# Editing a minibinder against a DUF1617 family protein

The target is a DUF1617 family protein from Levilactobacillus brevis, and the binder is a 66-residue minibinder. All structures and binding effects described here come from computation, and none has been measured.

Target sequence: MQLKFKNHDLKPLNTLLTELKIKGASVNRARYRIVQLLEAQSKTLTHDSQTLVSEYASRDVSGNPIIKDNNYQIDPVKQVEFSKASNELMNEPLLITVDDYVPQLKKLYAFINEYDGELEGTSAYAFGVFLDALEDAGIK

Starting design: NEAARFIAAVFKRYRGEDPDAVYRRLQEEMERHGVSPERRDEIFNFFFLYLLEGIDFPSLILNYFQ

Modelled complex:
């Protein structure tokens, strides 16, 4: 069984799931298992994004990346290519295998589907994405 | 591109705030300018890459969409 996301969902999902106030050991175990799996994928994404930025960064005469205001400067000649590669990376599918906690995930689905708190910004986005992923995997 | 300039300006003005608040301000600006869902996804991809690696988001937006 797989939950289907994209790399660009990782940050919003991790933020939502770590900040939700949830009662119950069973549902909290499912939440924390998903957070652990997402964090493992975040390390892979970070490695890939660091590699991408390193390839396209502007460099000084010593070969060091140029940083202004704590931001990597991208080689102006390559900015269009970098932008396309960045979009490809962030749009890559991310698949989370969750065979061990299906009953607990069904309880988490019920909690989220009945959630009546206010959501905005990335939390509202992540809520929809997570619900859709659970439903598409057959977890109701 | 006019929408791209306003989006870059909103980011520059609010970049010191909480990332969730910056995300919301960017989304509001994109809605104000009628930015398509596909284009919004591309802009948010650059924003999330900025959060991960600290790349120059305003320069990417201005160059990519113009």
């Amino acid at each position: 069984m797989q939950l289907k996301f994209k790399n660009h969902d990782l940050k919003p999902l991790n933020t939502l799931l770590t900040e939700l106030k949830i009662k119950g050991a069973s549902v909290n175990r499912a939440r924390y298992r998903i957070v652990q799996l997402l964090e493992a994928q975040s390390k892979t994404l970070t490695h890939d994004s660091q590699t991408l930025v390193s390839e396209y960064a502007s460099r000084d005469v010593s070969g060091n990346p140029i940083i202004k205001d704590n931001n990597y400067q991208i080689d102006p000649v390559k900015q269009v290519e970098f932008s396309k590669a960045s979009n490809e990376l962030m749009n890559e599918p991310l698949l989370i295998t969750v065979d061990d906690y299906v009953p607990q995930l069904k309880k988490l689905y019920a909690f989220i589907n009945e959630y009546d708190g206010e959501l905005e910004g990335t939390s509202a986005y992540a809520f929809g994405v997570f619900l859709d992923a659970l439903e598409d995997a057959g977890i109701k | 591109n006019e929408a791209a300039r306003f989006i870059a300006a909103v980011f520059k003005r609010y970049r010191g705030e909480d990332p969730d608040a910056v995300y919301r301000r960017l989304q509001e600006e994109m809605e104000r300018h009628g930015v398509s869902p596909e284009r919004r996804d591309e802009i948010f991809n650059f924003f999330f890459l900025y959060l991960l690696e600290g790349i120059d988001f305003p320069s990417l937006i201005l160059n990519y969409f113009q």

Below, target residues are always labeled as such, and all others belong to the binder.

The starting design lays helix 3 against a helical face of the target. F46 rests on target S83, S86 and N87, F48 on target H8 and P12, and L49 on target F82. N45 and E53 supply hydrogen bonds. In the loop that follows, G54 and D56 pair backbone to backbone with target Y72. Helix 4 reaches target Q79, F82 and S83, while D20 and Y23 of helix 2 meet target T122.

Each trial is compared with the best design so far, called the parent.

## Trial 1: Y23L

Y23L is predicted to be tolerated, with essentially no change. The tyrosine lies against target G121 and T122, whereas leucine only grazes target T122, and D20 loses its hydrogen bond to that residue's backbone. These contacts seem to contribute little. The starting design remains the parent.

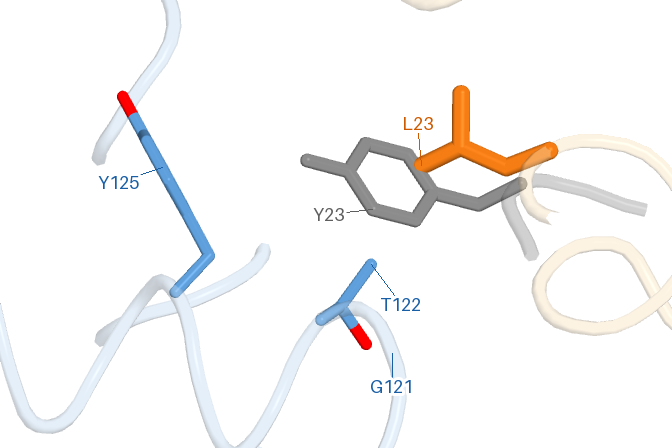
Y23L beside target G121, T122 and Y125, with the old side chain in gray, the new one in orange and target residues in blue. Here and below, any dashes link polar atoms that lie close in one sampled model; the discussion ignores those that don't recur across predictions.

## Trial 2: F48K and E53D

Together, F48K and E53D are computed to be highly unfavorable, and the variant cannot be placed reliably on the target. Lysine replaces a ring that covers target H8 and P12. Aspartate shortens a side chain that hydrogen-bonds to target S49. Either could be responsible, and neither is kept.

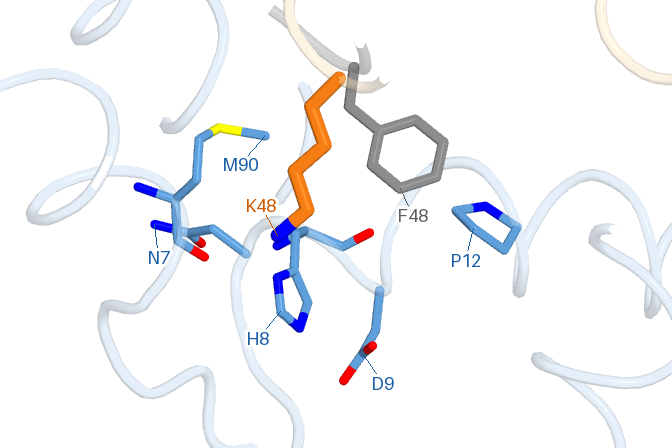
F48K near target H8 and P12, with the variant overlaid on the parent's pose.

## Trial 3: D20L

D20L is expected to reduce affinity. Aspartate hydrogen-bonds to both the side chain and backbone of target T122, while leucine can only lean on target G121 and T122. Packing shifts elsewhere too, but the lost polar bonds are a plausible cause. D20 stays.

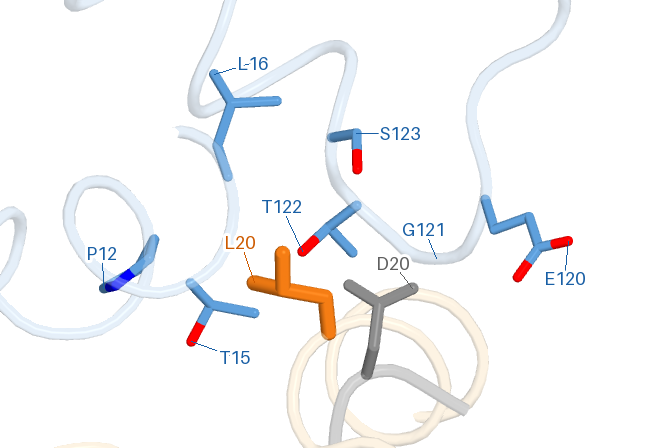
D20L near target G121 and T122.

## Trial 4: L49K and Y50I

The pair L49K and Y50I is predicted to be severely damaging, leaving no dependable binding pose. Y50 only brushes target N71, but L49 sits against target F82. A charge in that nonpolar contact is the likelier problem, although the edits are not separated. Both are dropped.

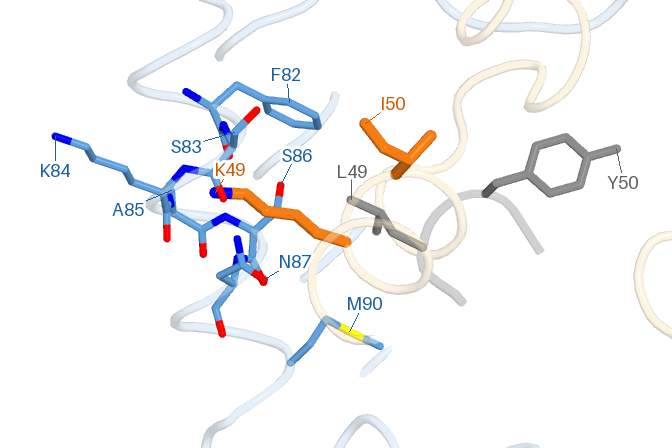
L49K and Y50I near target F82, S86 and M90, with the variant overlaid on the parent's pose.

## Trial 5: E53R

E53R is computed to be unfavorable. Arginine keeps the glutamate's packing on target S49, Q50 and V53, and trades a hydrogen bond to target S49 for one to target Y72. Meanwhile, R15 and G54 lose their bonds to target N71. The long, charged side chain may fit this site poorly, and it is not retained.

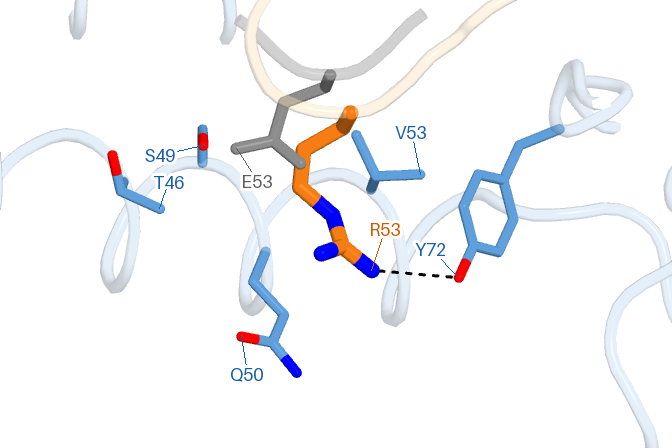
E53R among target S49, Q50, V53 and Y72.

## Trial 6: D20N and N45P

Combining D20N with N45P is expected to reduce affinity sharply, and no credible pose emerges. D20N removes a charge beside target T122. N45P removes a side chain that hydrogen-bonds to target H8, N87 and N91, and proline, lacking a backbone NH, may also distort helix 3. The effects cannot be apportioned, and the parent stands.

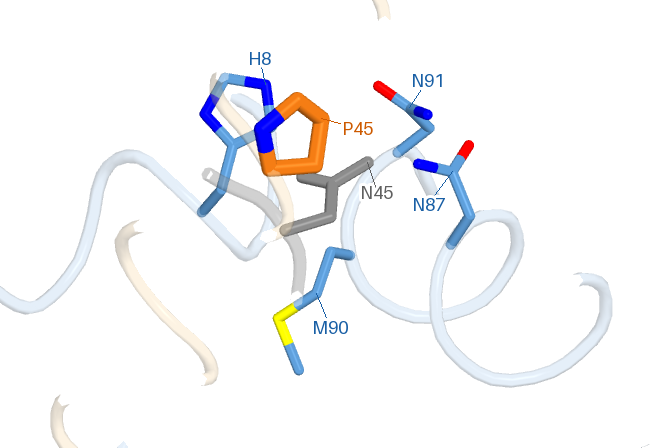
N45P near target H8, N87, M90 and N91.

## Trial 7: E53V

E53V is predicted to be advantageous. Valine gives up the hydrogen bond to target S49, but still packs against target S49, Q50 and V53 and adds target Y72. L49 also gains contact with target S49 and M90. A compact nonpolar group apparently suits this patch better than a charge.

The gain comes even though R15 loses its bond to target N71, and D20 loses its bonds to target T122 and nears the like-charged target E19. Those D20 bonds are therefore dispensable here, which weakens the explanation offered for D20L. This variant becomes the parent.

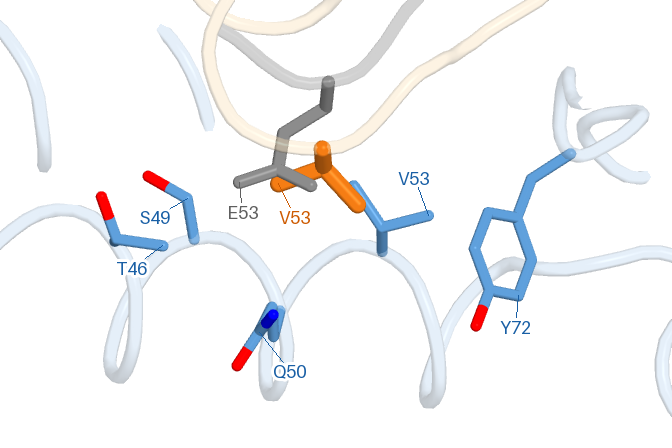
E53V among target S49, Q50, V53 and Y72.

## Trial 8: S59Q and L60V

S59Q with L60V is expected to enhance affinity. Serine has no lasting contact with the target, whereas the longer glutamine hydrogen-bonds to the backbone of target I74. Valine keeps the leucine's packing on target I74 and F82 while releasing target Q79. The new bond is an appealing explanation, but neither edit is tested alone. Both join E53V in the new parent.

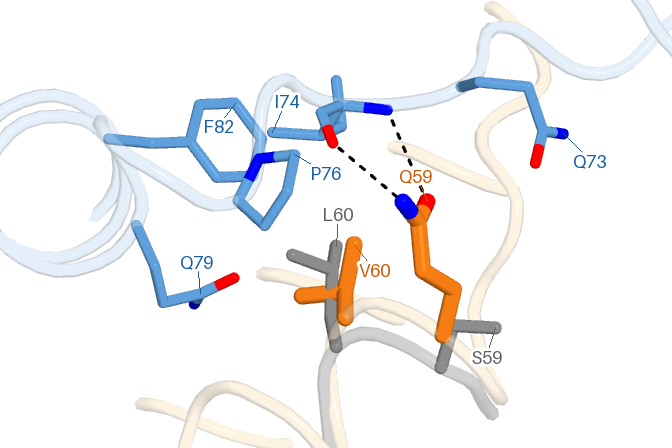
S59Q and L60V near target I74, Q79 and F82.

## Trial 9: F46N and Y64R

F46N plus Y64R is computed to be strongly unfavorable. In the parent, F46 covers target F82 and S83, and Y64 also rests on target S83. Both polar replacements make only glancing contact. Losing two rings from one surface probably outweighs the contacts gained by E42 and N45, and the pair is discarded.

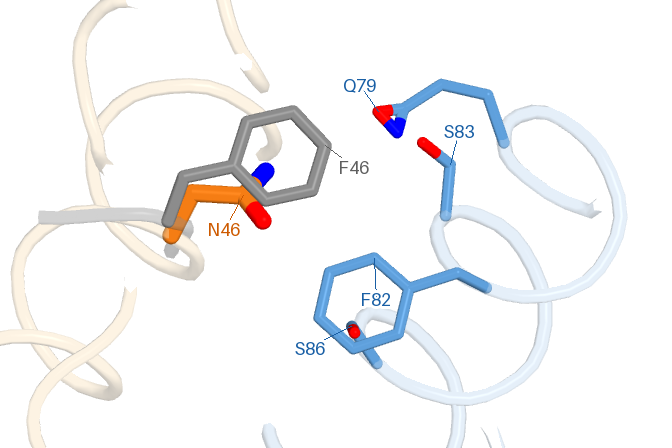
F46N near target F82, S83 and S86.

## Trial 10: G54V and V60F

A large drop in affinity is expected from G54V and V60F. Position 54 keeps its backbone pairing with target Y72 and gains contact with target N71. F60 meets target Q79 and F82 but leaves target I74. Q59 loses its bond to target I74, and F46 separates from target F82. The added bulk may displace these neighbors, or the loop may need glycine's flexibility. Neither edit carries forward.

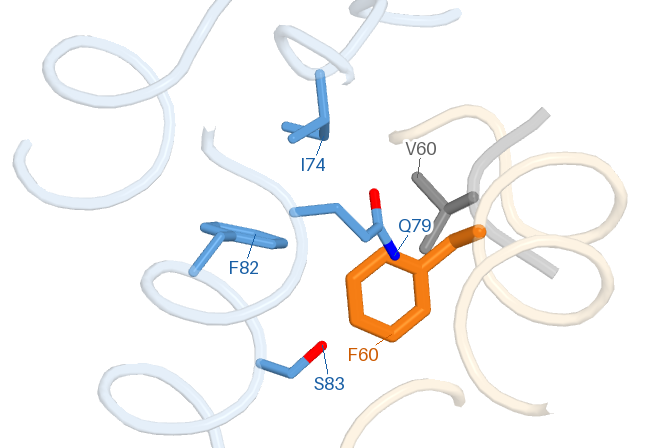
V60F near target I74, Q79 and F82.

## Trial 11: Y23S and L49F

Y23S and L49F together are predicted to be damaging. Serine gives up an already faint contact with target T122. Phenylalanine keeps the leucine's partners and adds target L52, V53 and S86, yet binder V53 loses target Y72 and Y64 loses target S83. The ring may gain its contacts at its neighbors' expense, though Y23S could contribute. The parent is unchanged.

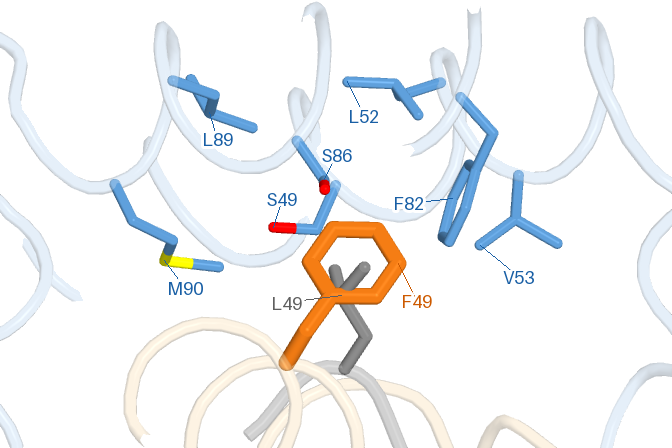
L49F among target S49, L52, V53, F82, S86 and M90.

## Trial 12: F46Y and V60A

The computed effect of F46Y with V60A is unfavorable. Tyrosine preserves the packing on target F82 and S83 and adds hydrogen bonds to target Q79 and S83. Alanine, however, no longer reaches target I74 or F82, and Y64 leaves target S83. The new bonds may not repay the lost packing. Both edits are set aside.

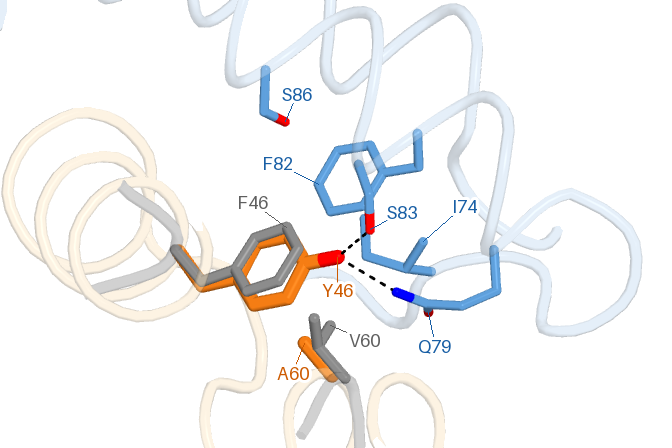
F46Y and V60A near target I74, Q79, F82 and S83.

## Trial 13: L49R and I55L

L49R with I55L is predicted to be very damaging, and the pose becomes uncertain. Arginine brings a charge to a site lined by target F82 and M90, echoing L49K. Leucine reshapes the side chain that fits against target V53, I74 and F82. The charge is the stronger suspect, without being isolated. Neither edit is adopted.

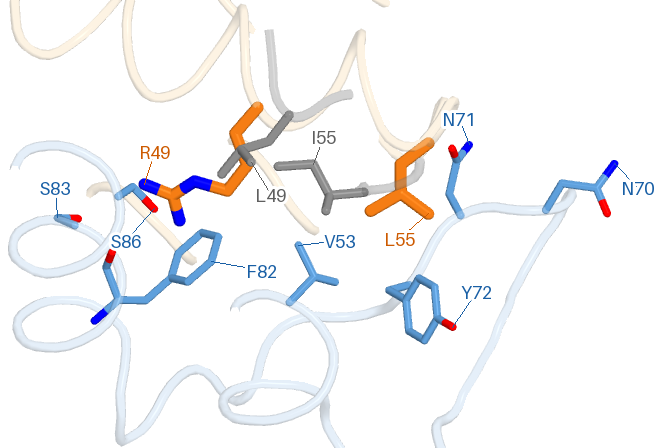
L49R and I55L near target V53, Y72 and F82, with the variant overlaid on the parent's pose.

## Trial 14: F46D

On its own, F46D is expected to reduce affinity greatly, with no trustworthy pose remaining. A small carboxylate replaces the ring that covers target F82 and S83. It probably both forfeits that packing and is costly to shield from water. F46 stays.

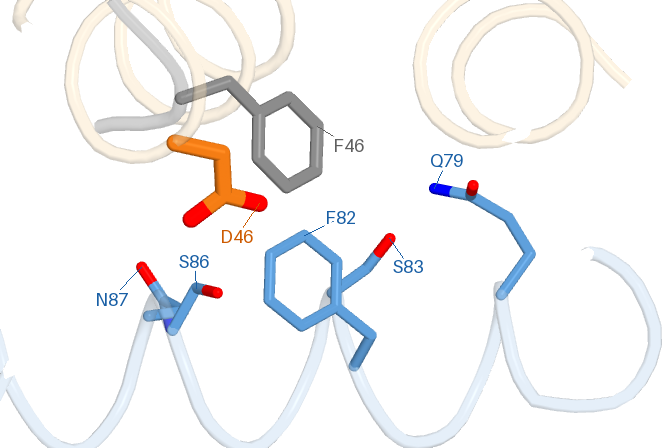
F46D near target F82, S83 and S86, with the variant overlaid on the parent's pose.

## Trial 15: V53I and D56K

V53I and D56K are jointly computed to be very unfavorable. The binder shifts, leaving I53 against target T46 and S49, away from target Q50, V53 and Y72. K56 keeps the backbone pairing with target Y72, but exchanges the aspartate's hydrogen bond to target Q73 for contacts with target N70 and N71. L49 also leaves target F82. Either edit could drive the movement, and both are rejected.

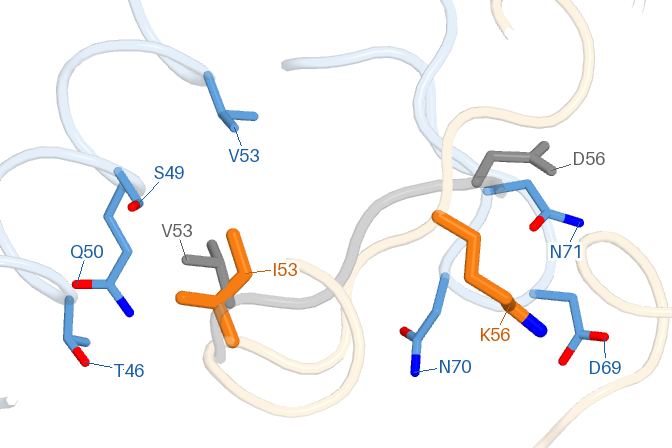
V53I and D56K near target T46, S49, N70 and N71, with the parent overlaid on the new pose.

## Trial 16: F46W and G54L

The prediction for F46W with G54L is a damaging effect. Tryptophan touches target S83 and hydrogen-bonds to target S86, but misses target F82. L54 retains the backbone pairing with target Y72 without adding packing. L49 loses target M90 and binder V53 loses target Y72, suggesting that the larger residues unsettle the fit. The parent is retained.

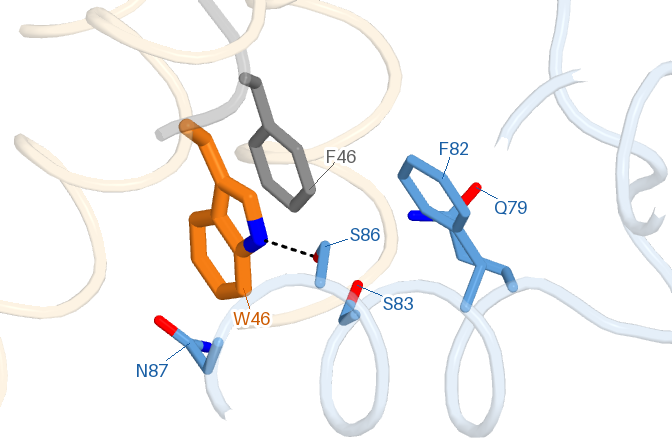
F46W near target F82, S83 and S86.

## Trial 17: I55N

I55N is predicted to be heavily damaging. Isoleucine nestles against target V53, I74 and F82, whereas asparagine turns to target N71 and Y72 and hydrogen-bonds to the latter's backbone. F46 and binder V53 also lose packing. This single edit suggests that a hydrogen bond cannot replace filling the nonpolar cluster. I55 is kept.

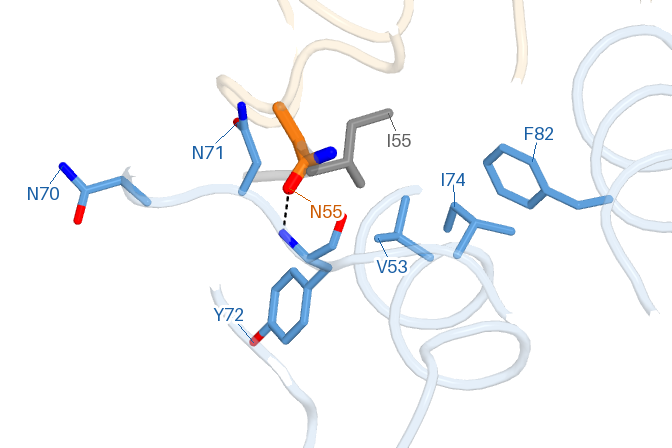
I55N near target V53, N71, Y72, I74 and F82.

## Trial 18: E28R

E28R is predicted to be tolerated, making no clear difference. Neither side chain at this helix 2 position keeps contact with the target, which probably explains why the charge reversal matters so little. The edit is not carried forward.

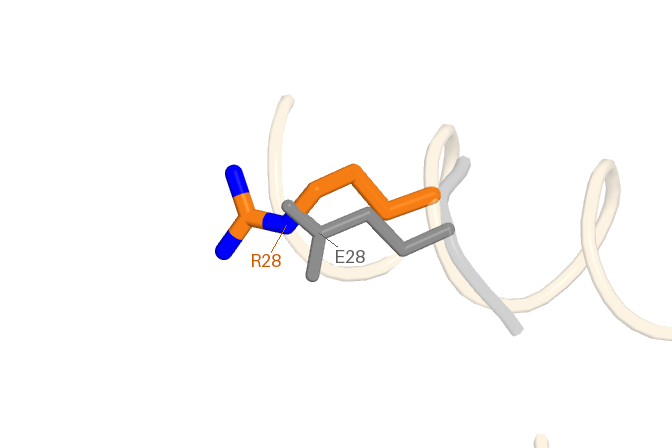
E28R, with no target residue close enough to be drawn.

## What this target wants from a binder

The best design is that of trial 8, carrying E53V, S59Q and L60V. It is predicted to bind far better than the starting design, and its interface is modelled with confidence.

Final design: NEAARFIAAVFKRYRGEDPDAVYRRLQEEMERHGVSPERRDEIFNFFFLYLLVGIDFPQVILNYFQ

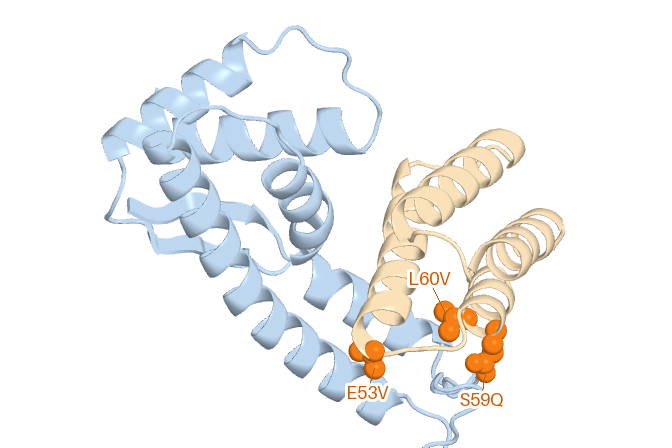
The final complex, with the target in pale blue, the binder in pale orange and the side chains that differ from the start as orange spheres.

The predictions favor a nonpolar cluster around target F82, extending to target V53, I74 and M90. It is filled by phenylalanine at binder position 46, leucine at 49, isoleucine at 55 and valine at 60. Single edits give the firmest support at 46 and 55, and at 53, where valine is favored over glutamate or arginine. The evidence at 49 and 60 comes from paired edits.

Around this cluster, the favored design keeps G54 and D56 paired with the backbone of target Y72, D56 bonded to target Q73, and Q59 bonded to the backbone of target I74. N45 bonds to target N87, while F48 and Y64 cover target H8 and S83. D20 forms a salt bridge with target K11, and positions 23 and 28 appear more permissive.

The predictions argue against charged or small polar side chains in the cluster and, less conclusively, against proline at 45 or extra bulk at 46, 49, 54 and 60. They favor a close nonpolar fit over new contacts that displace their neighbors.